# Mutating an antibody Fv against the RimO TRAM domain

Target, the TRAM domain of ribosomal protein uS12 methylthiotransferase RimO from Rhodopseudomonas palustris: KRKVGTRQQVIIDEAGPNGAKGRSKADAPQIDGHVYLSSRRPLRVGELVTAKIDRADAYDLHGTVAG

Starting Fv: VH: QVQLVQSGAEVKKPGASVKVSCKAFGYISEDSSIHWVRQAPGQGLEWVGWIRLKRGIPRYAQKFQGRVTMTRDTSISTAYMELSRLRSDDTAVYYCARQEAPWQPLLDSWGQGTMVTVSS VL: DIQMTQSPSSVSASVGDRVTIACQASQYINFLLNWYQQRPGKAPQLLIYKADYLQSGVPSRFSGSGSGTDFTLTINSLQPEDFATYYCQQRLTPPVTFGGGTKLEIK

Predicted complex (target, then binder):
């Protein structure tokens, strides 16, 4: 919850037409958590994107791609 | 494609419980969630909650917290919603709907609905 | 919780008309707005997602627009099969919330 409203650099691990699953570049692998992103544009695996974090749950962050 | 088929209509008395099933036909990813949405006669859509299939972890709308339990049995591709301590205002059609993945915040497949009637 | 307000609650229109339905969120929801169509006696069906993307199989006479808090669904050249109730839905954050619906009646 402390990360809601922040912008994070996210590395894309899996991509689909509507968004992606990734991990935060700033965080080392810590716990089994992911950053799930919604995007108007297609994303590519391995791409580094900036995302605004919209919400958090117990394990994962959810955000939208800034551009 | 995924097709969701729900259990049949139920008539219950106040104070009873009901358990509605939602069986998925076709491929369904562990990243998917099953949402439950109800609609009272002549009324709009009301979100009851969801369950993520990967870990079986549910999330409920606060209005239903303490009365609803959502589970799933991956061996038979079936999700369940159980609502307890039924009241007459729980009378509604209960739909299950699939969200394919957390990054796809949309409900792209819906079951046919299950009418639950609560009357004395 | 994010409240979704639809207007009008009902509309009567003729075949061939252009109809616009509005949906307003109580908080900023970016583009995370979906539209569903529900024909009488049927389950809802996804119509539009991410505010303006048409779901596969949806006729091109349907379109969506908006971002932030104000969104519209437009039907160009209304057809008899468009008689239905339309719901918007936000997906920024749980709880998932729907608008109250707009019933479209065709004369």
């Amino acid at each position: 919850k402390r990360k809601v409203g922040t912008r994070q650099q996210v590395i894309i691990d899996e991509a689909g037409p509507n968004g992606a699953k990734g991990r935060s570049k700033a965080d080392a692998p810590q716990i089994d958590g992911h950053v799930y992103l919604s995007s108007r544009r297609p994303l590519r695996v391995g791409e580094l994107v900036t995302a605004k974090i919209d919400r958090a749950d117990a394990y994962d962050l959810h955000g939208t791609v800034a551009g | 494609q995924v097709q969701l088929v729900q259990s049949g209509a139920e008539v219950k008395k106040p104070g009873a419980s009901v358990k509605v099933s939602c069986k998925a036909f076709g491929y369904i990813s562990e990243d998917s969630s099953i949402h439950w949405v109800r609609q009272a006669p002549g009324q709009g859509l009301e979100w009851v909650g969801w369950i993520r299939l990967k870990r079986g972890i549910p999330r409920y709308a606060q209005k239903f917290q303490g009365r609803v339990t959502m589970t799933r049995d991956t061996s038979i591709s079936t999700a369940y919603m159980e609502l307890s301590r039924l009241r007459s205002d729980d009378t509604a059609v209960y739909y299950c709907a699939r969200q394919e993945a957390p990054w796809q915040p949309l409900l792209d497949s819906w079951g046919q609905g299950t009418m639950v009637t609560v009357s004395s | 919780d994010i409240q979704m307000t639809q207007s009008p609650s009902s509309v009567s229109a003729s075949v061939g008309d252009r109809v616009t339905i509005a949906c307003q969120a109580s908080q900023y929801i970016n583009f995370l707005l979906n539209w569903y169509q529900q024909r009488p006696g049927k389950a809802p069906q996804l119509l539009i997602y991410k505010a303006d993307y048409l779901q596969s199989g949806v006729p091109s006479r349907f379109s969506g627009s908006g971002s932030g808090t104000d969104f519209t669904l437009t039907i160009n050249s209304l057809q008899p099969e468009d008689f239905a109730t339309y719901y918007c839905q936000q997906r920024l954050t749980p709880p998932v919330t729907f608008g109250g619906g707009t019933k479209l009646e065709i004369k």

Binder residues carry the prefix H: for the heavy chain or L: for the light chain, and residues without a prefix belong to the target. Numbering runs sequentially along each chain, not by an antibody scheme.

The site spans strands, which carry K21, Y36, S38, D54, R55, H62 and T64, and loops, which carry P17, N18, S39, R40, Y59 and D60. All structures and effects here are computed rather than measured, with each effect resting on a structure prediction model's score for the interface. Each variant is made from the best design so far and compared with it.

## Variant 1: L:Y53F and L:T93D

L:Y53F removes a hydroxyl from CDR-L2, and L:T93D adds an acid to CDR-L3. The starting Fv cannot be placed reliably on the target, so the old residues have no assignable contacts. Predicted binding is essentially unchanged. The placement remains uncertain, and neither mutation is kept.

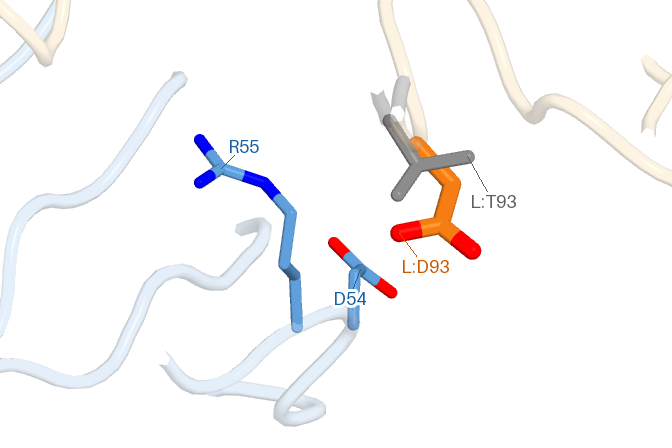
L:T93D with target D54 and R55, showing the old side chain in gray, the new one in orange and target residues in blue. In every panel, a dashed line is a polar contact in that particular model; the text follows the consensus of the predictions, so the two can differ.

## Variant 2: H:I57D, L:A51Q and L:T93E

Still without defined contacts, the starting Fv receives acids in CDR-H2 and CDR-L3 and an amide in CDR-L2. The result is a better predicted binder, and all three mutations carry forward.

A pose now emerges, in which L:Q51 grazes R40, L:E93 grazes R55, and H:D57 has no consistent partner. An acid may suit the positive R55, but such marginal contacts hardly explain the gain.

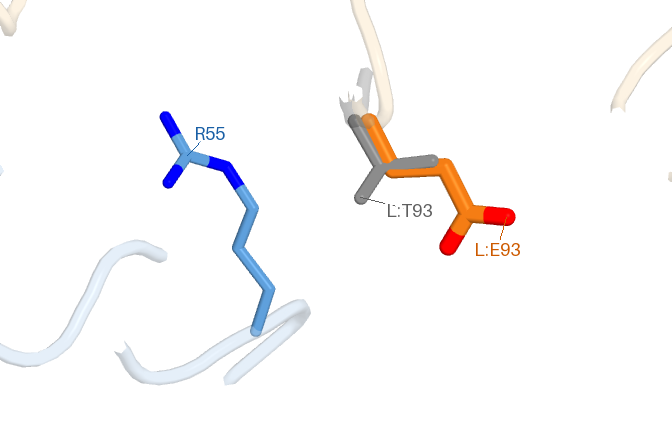
L:T93E beside target R55.

## Variant 3: H:W103H, L:L32S and L:L92H

Three hydrophobic side chains become more polar. In CDR-H3, H:W103 lies against G19, A20, K21 and Y36 and makes a backbone hydrogen bond to S38. L:L32 in CDR-L1 rests on T64, and L:L92 in CDR-L3 on D54.

The predicted effect is negative, and the variant is dropped. The pose becomes unreliable, plausibly through lost nonpolar packing, though no single mutation can be blamed.

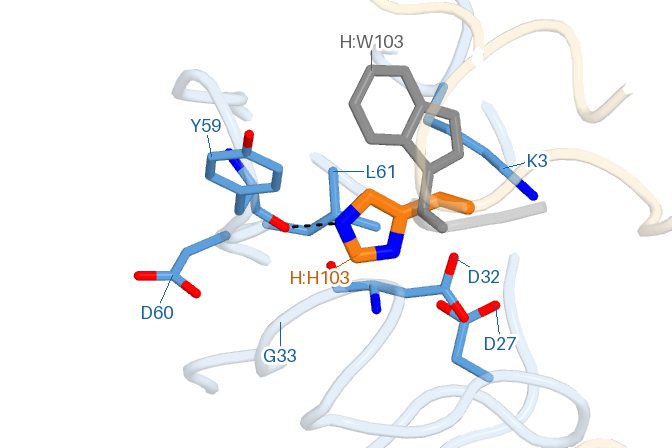
H:W103H with target K3, D27, D32, G33, Y59, D60 and L61, the old binder overlaid on the new pose.

## Variant 4: L:Q51A

This mutation restores alanine where L:Q51 brushes R40. By the score, the variant is about level with the best design so far, and glutamine stays. The pose is no longer dependable, however, so the glutamine may help define the placement while adding little to predicted binding here.

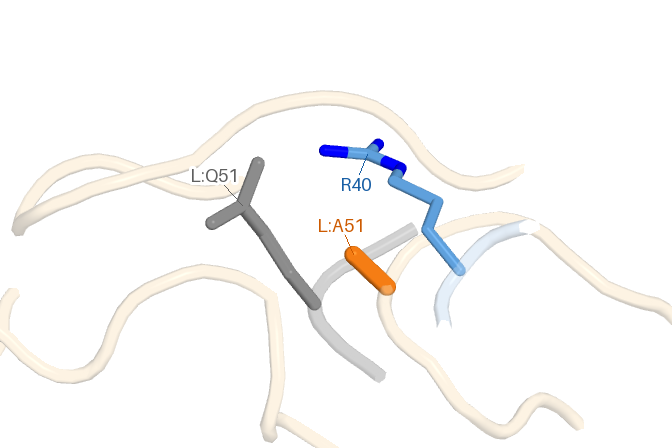
L:Q51A with target R40.

## Variant 5: L:F31T and L:K50W

L:F31 in CDR-L1 covers S38, S39, R40 and T64. L:K50 in CDR-L2 packs against N18 and hydrogen-bonds to it and to the S39 backbone, while its own backbone bonds to R40. Replacing them with threonine and tryptophan is predicted to weaken binding, and neither is kept.

No reliable pose remains. Threonine probably cannot cover the same surface as the ring, and tryptophan may crowd the polar loops.

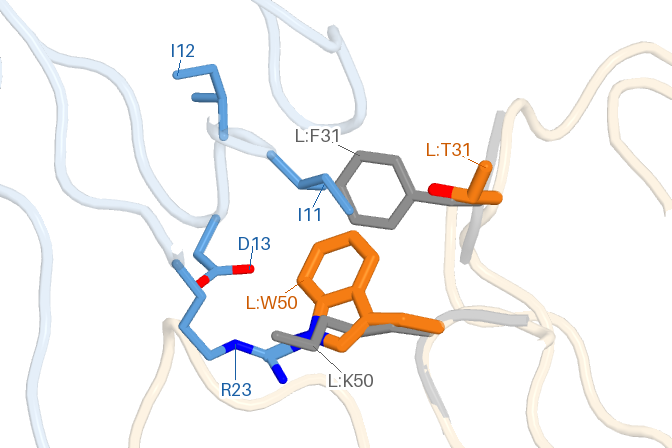
L:K50W and L:F31T with target I11, I12, D13 and R23, the old binder overlaid on the new pose.

## Variant 6: L:L32I, L:Q51D and L:L92E

L:L32, against T64, becomes its beta-branched isomer. Acids replace L:Q51, at the edge of R40, and L:L92, against D54. This variant is inferior by the score and is set aside.

Its placement is too uncertain to give contacts. Repulsion between L:E92 and D54 is one possible cause, although the other mutations may contribute.

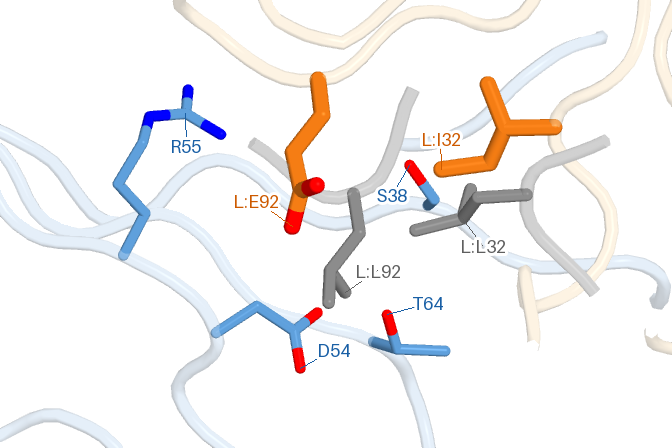
L:L32I and L:L92E with target S38, D54, R55 and T64.

## Variant 7: H:P105K

Lysine replaces a CDR-H3 proline that only skims S38. The mutation is predicted to strengthen binding and is carried forward.

H:K105 hydrogen-bonds to target H62, despite lying near the like-charged R55. Meanwhile L:K50 loses its packing on N18 and its backbone bond to R40. The likely benefit is that a long, flexible donor reaches a partner that proline cannot, though a freer loop backbone could also matter.

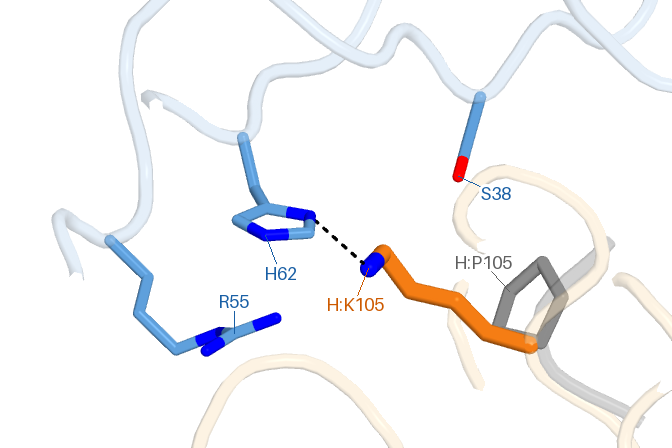
H:P105K with target S38, R55 and H62.

## Variant 8: H:D31E, L:E93D and L:P94L

H:D31 in CDR-H1 has no stable contact. In CDR-L3, L:E93 lightly touches D54 and R55, and L:P94 sits against R55. Lengthening the first acid, shortening the second and exchanging the proline for leucine has a positive predicted effect. This becomes the best design so far.

H:E31 forms a salt bridge with K21, presumably thanks to its extra methylene, and both L:D93 and L:L94 pack against R55. L:K50 regains its packing on N18, while L:Y53 stops packing on R40. The salt bridge is an attractive explanation, but it is not tested alone.

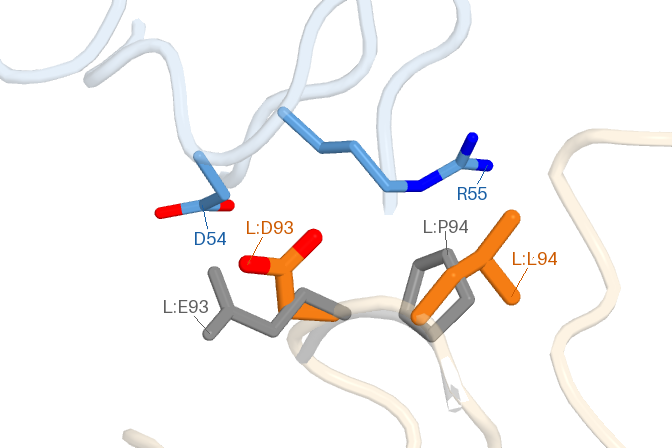
L:P94L and L:E93D beside target D54 and R55.

## Variant 9: H:P102L, L:F31A and L:Q51W

Leucine replaces H:P102, which rests on Y36 from CDR-H3. Alanine replaces the L:F31 ring over S38, S39, R40 and T64, and tryptophan replaces L:Q51 near R40. The variant is a far poorer predicted binder and is discarded.

The Fv has no settled position. As in variant 5, the decline accompanies loss of L:F31, suggesting that the ring matters, although both variants carry other substantial changes.

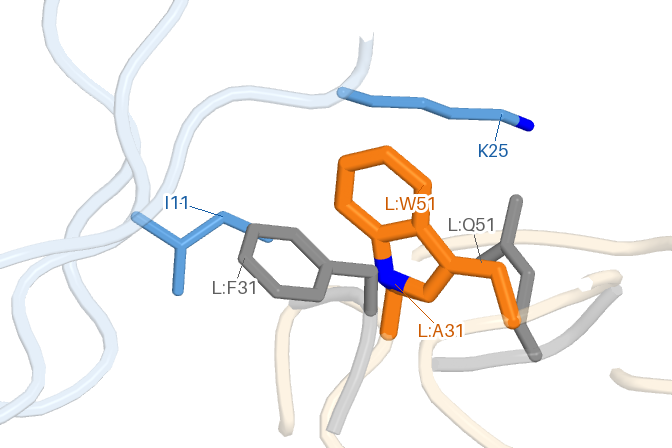
L:F31A and L:Q51W with target I11 and K25, the old binder overlaid on the new pose.

## Variant 10: H:I28L, L:Y53F and L:D93T

H:I28 in CDR-H1 has no regular partner, L:Y53 hydrogen-bonds to the R40 backbone, and L:D93 lies against R55. With leucine, phenylalanine and threonine in their places, the predicted effect is neutral, and none is kept.

L:F53 packs on R40, and L:T93 only grazes R55. H:R55 trades its salt bridge with D60 for a hydrogen bond to Y59, H:W103 gains a backbone bond to S38, and H:K105 loses packing on target H62. These shifts may cancel.

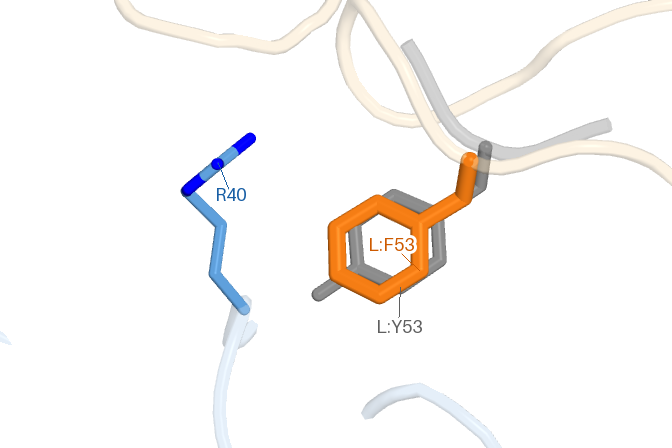
L:Y53F beside target R40.

## Variant 11: H:D57I and L:I29V

H:D57 returns to isoleucine, and L:I29 in CDR-L1 shrinks to valine. Neither old residue contacts the target consistently. The variant is slightly superior by the score, and both mutations are kept.

H:I57 packs against Y59, whose ring plausibly suits a nonpolar neighbor, while L:V29 still has no steady partner. H:W103 gains the backbone bond to S38, and H:Q104 takes over packing on N18 from L:Y49. H:K105 loses packing on target H62.

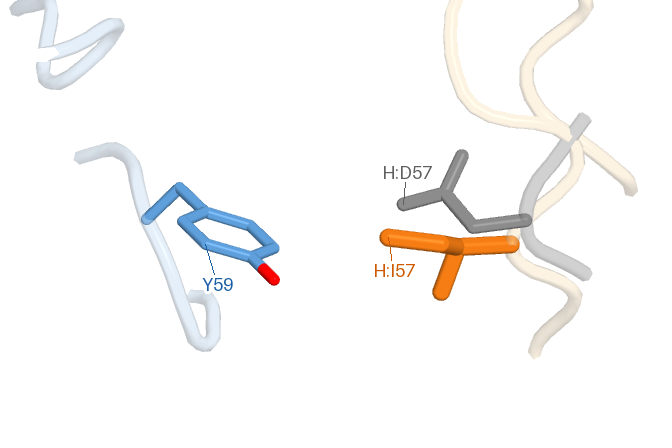
H:D57I beside target Y59.

## Variant 12: H:L106Y, L:K50H and L:R91L

H:L106 in CDR-H3 and L:R91 in CDR-L3 lack stable contacts, whereas L:K50 engages N18, the S39 backbone and, through its own backbone, R40. Together, H:L106Y, L:R91L and L:K50H are predicted to strengthen binding, and all are retained.

L:H50 keeps only the backbone bond to R40, and L:L91 finds no partner. H:Y106 hydrogen-bonds to N18, and H:W103 and H:Q104 bond to the P17 backbone, giving up packing on K21 and N18 respectively. H:K54 now sits near the like-charged K21. CDR-H3 appears to take over the P17–N18 loop from the light chain, which may explain the joint gain.

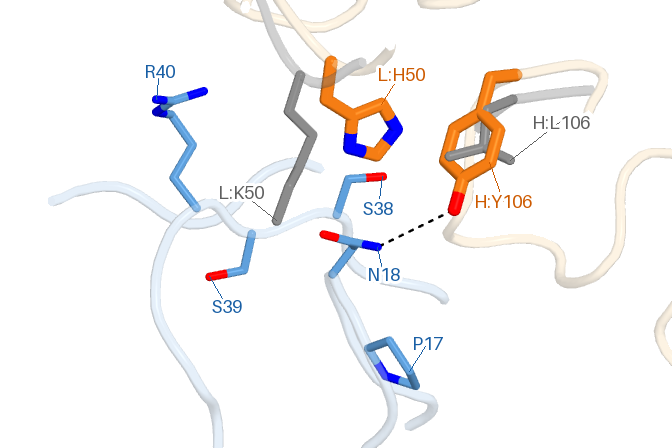
L:K50H and H:L106Y with target P17, N18, S38, S39 and R40.

## Variant 13: L:H50N

Asparagine replaces L:H50, whose contact is a backbone hydrogen bond to R40. Predicted binding hardly moves, so histidine stays.

L:N50 makes the same bond, which needs no particular side chain and probably explains the tolerance. Elsewhere, H:W103 gains packing on G16 and H:K105 on target H62, while H:E31 loses a hydrogen bond to Y36.

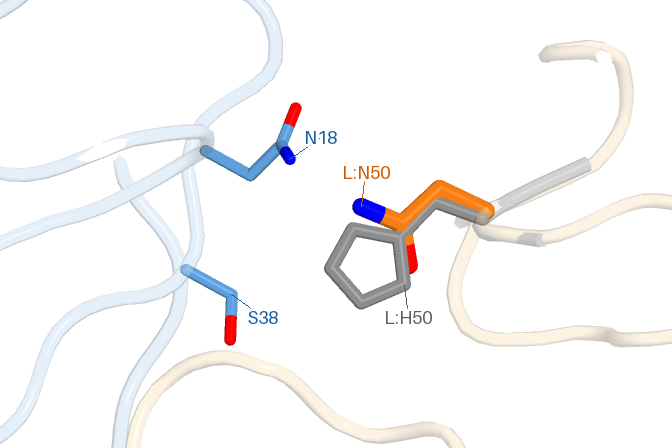
L:H50N with target N18 and S38.

## Variant 14: H:I28L, L:Q51A and L:Y53F

Three previously tried mutations are combined. H:I28 has no steady contact, L:Q51 brushes R40, and L:Y53 both packs on R40 and bonds to its backbone. The combination is a poorer predicted binder and is not kept.

L:A51 still brushes R40, L:F53 retains the packing without the bond, and H:L28 has no partner. H:W103 gains packing on N18, but it and H:Q104 lose their bonds to the P17 backbone. That indirect loss may be the cost, though its source is unclear.

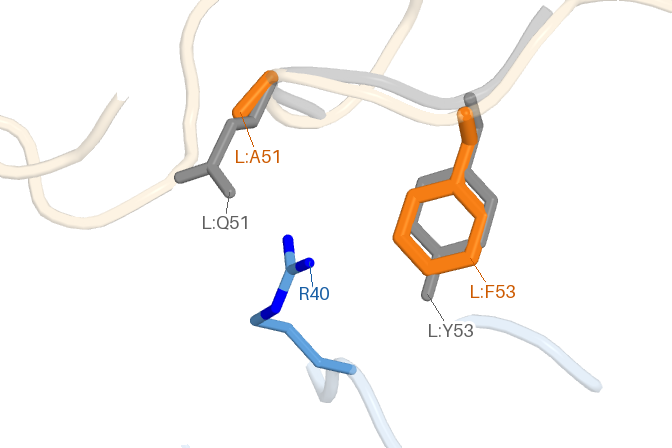
L:Y53F and L:Q51A with target R40.

## Variant 15: H:K54D, H:P58T and L:Y53F

In CDR-H2, H:K54 near K21 reverses its charge, and H:P58, which has no stable contact, becomes threonine. L:Y53, packed on R40 and bonded to its backbone, again loses its hydroxyl. The predicted effect is slightly positive, and all three carry forward.

Neither H:D54 nor H:T58 holds a contact, L:F53 stays against R40, and H:E31 now lies near the like-charged E14. Relief of repulsion with K21 is a plausible reason for the small gain. L:Y53F also appears in neutral and poorer variants, so it earns no clear credit.

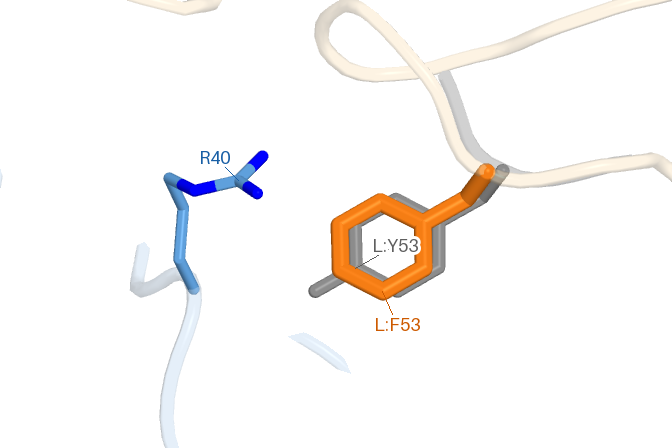
L:Y53F with target R40.

## Variant 16: H:E31Y and L:H50K

Tyrosine replaces H:E31, which sits near E14, forms a salt bridge with K21 and hydrogen-bonds to Y36. L:H50, with its backbone bond to R40, returns to lysine. The pair is predicted to weaken binding greatly and is rejected.

H:Y31 makes only a hydrogen bond to K21, while L:K50 recovers its contacts with N18 and S39. H:R52 loses packing on Y36, H:I57 leaves Y59, and H:W103 loses its bond to P17. The missing salt bridge may loosen the heavy chain, and lysine may compete with CDR-H3 around N18.

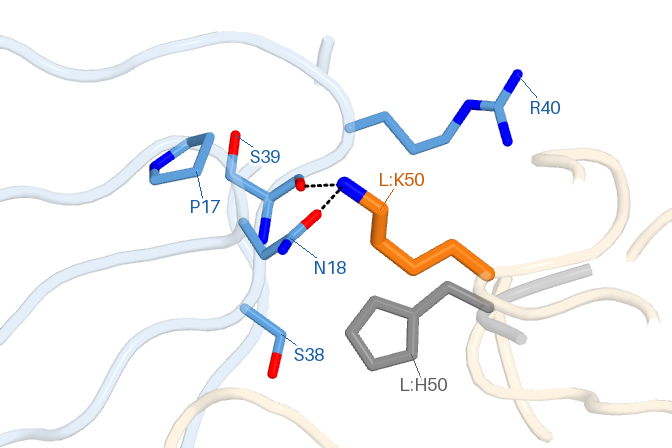
L:H50K with target P17, N18, S38, S39 and R40.

## Variant 17: H:R59M

Methionine removes the charge of H:R59, a CDR-H2 residue that just reaches A56. The two designs are comparable by the score, and arginine stays. H:M59 has no lasting contact, and L:Y49 gains packing on N18. The position seems too peripheral for this exchange to matter.

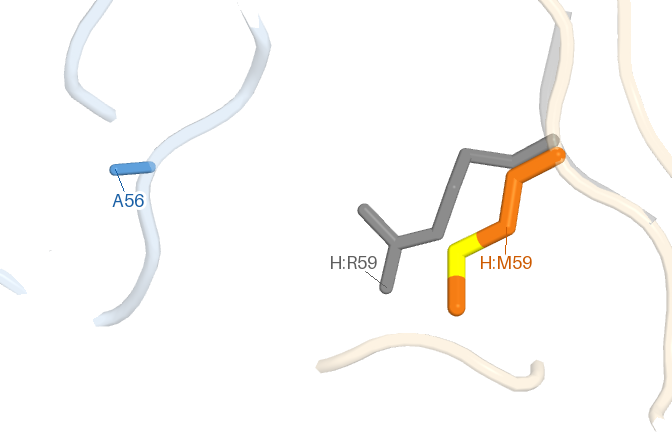
H:R59M with target A56.

## Variant 18: H:K105P

Proline returns in place of H:K105, which hydrogen-bonds to target H62 near R55. The predicted effect is negative, so lysine is retained.

H:P105 merely skims S38. L:Y49 and L:H50 gain packing on N18, but L:H50 loses its backbone bond to R40. This mirrors variant 7 and supports the inference that reaching target H62 outweighs the nearby positive charge.

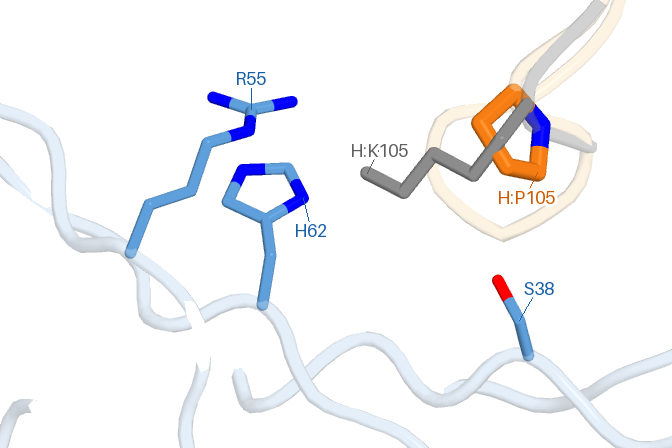
H:K105P with target S38, R55 and H62.

## The resulting design

Variant 15 is the best overall. It is a far better predicted binder than the starting Fv, and its interface is modelled with confidence. It carries H:D31E, H:K54D, H:P58T, H:P105K, H:L106Y, L:I29V, L:K50H, L:A51Q, L:Y53F, L:R91L, L:T93D and L:P94L.

Sequence: VH: QVQLVQSGAEVKKPGASVKVSCKAFGYISEESSIHWVRQAPGQGLEWVGWIRLDRGITRYAQKFQGRVTMTRDTSISTAYMELSRLRSDDTAVYYCARQEAPWQKYLDSWGQGTMVTVSS VL: DIQMTQSPSSVSASVGDRVTIACQASQYVNFLLNWYQQRPGKAPQLLIYHQDFLQSGVPSRFSGSGSGTDFTLTINSLQPEDFATYYCQQLLDLPVTFGGGTKLEIK

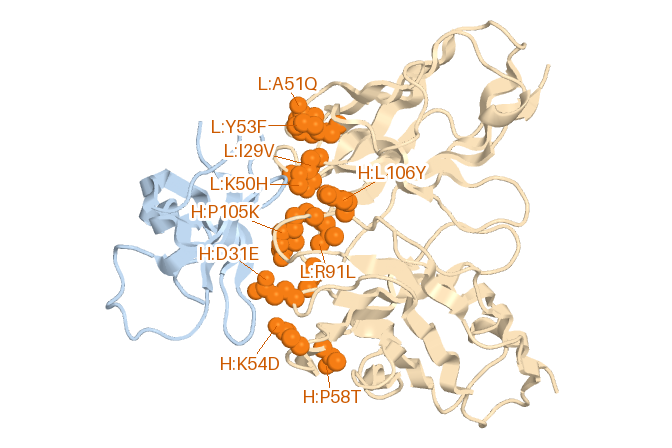
The whole final complex, with the target in pale blue, the binder in pale orange and side chains that differ from the start as orange spheres.

## What the predictions favor

In CDR-H3, the predictions favor H:P102 against Y36, a large aromatic at H:W103 over G19, A20 and Y36, and hydrogen-bonding side chains at H:Q104 and H:Y106 for the P17–N18 loop. Lysine over proline at H:105 is the best-supported preference, since it is tested alone in both directions.

Nearby, the favored design pairs H:E31 with K21, and H:R52 and H:R55 with D60. It sets nonpolar H:I57 against Y59 and has no positive charge at H:54.

The light chain supplies aromatic L:F31 across S38 to R40, L:N30 and L:L32 at T64, and leucines L:L92 and L:L94 against D54 and R55. Target R40 is held by acidic L:D52, a ring at L:53 and the backbone of L:50, where histidine or asparagine serves.

The predictions argue against shrinking H:W103 or L:F31, making L:92 polar, putting tryptophan at L:50 or L:51, and giving up the acid at H:31. These cautions come from combined mutations, so each is less certain than the preference at H:105.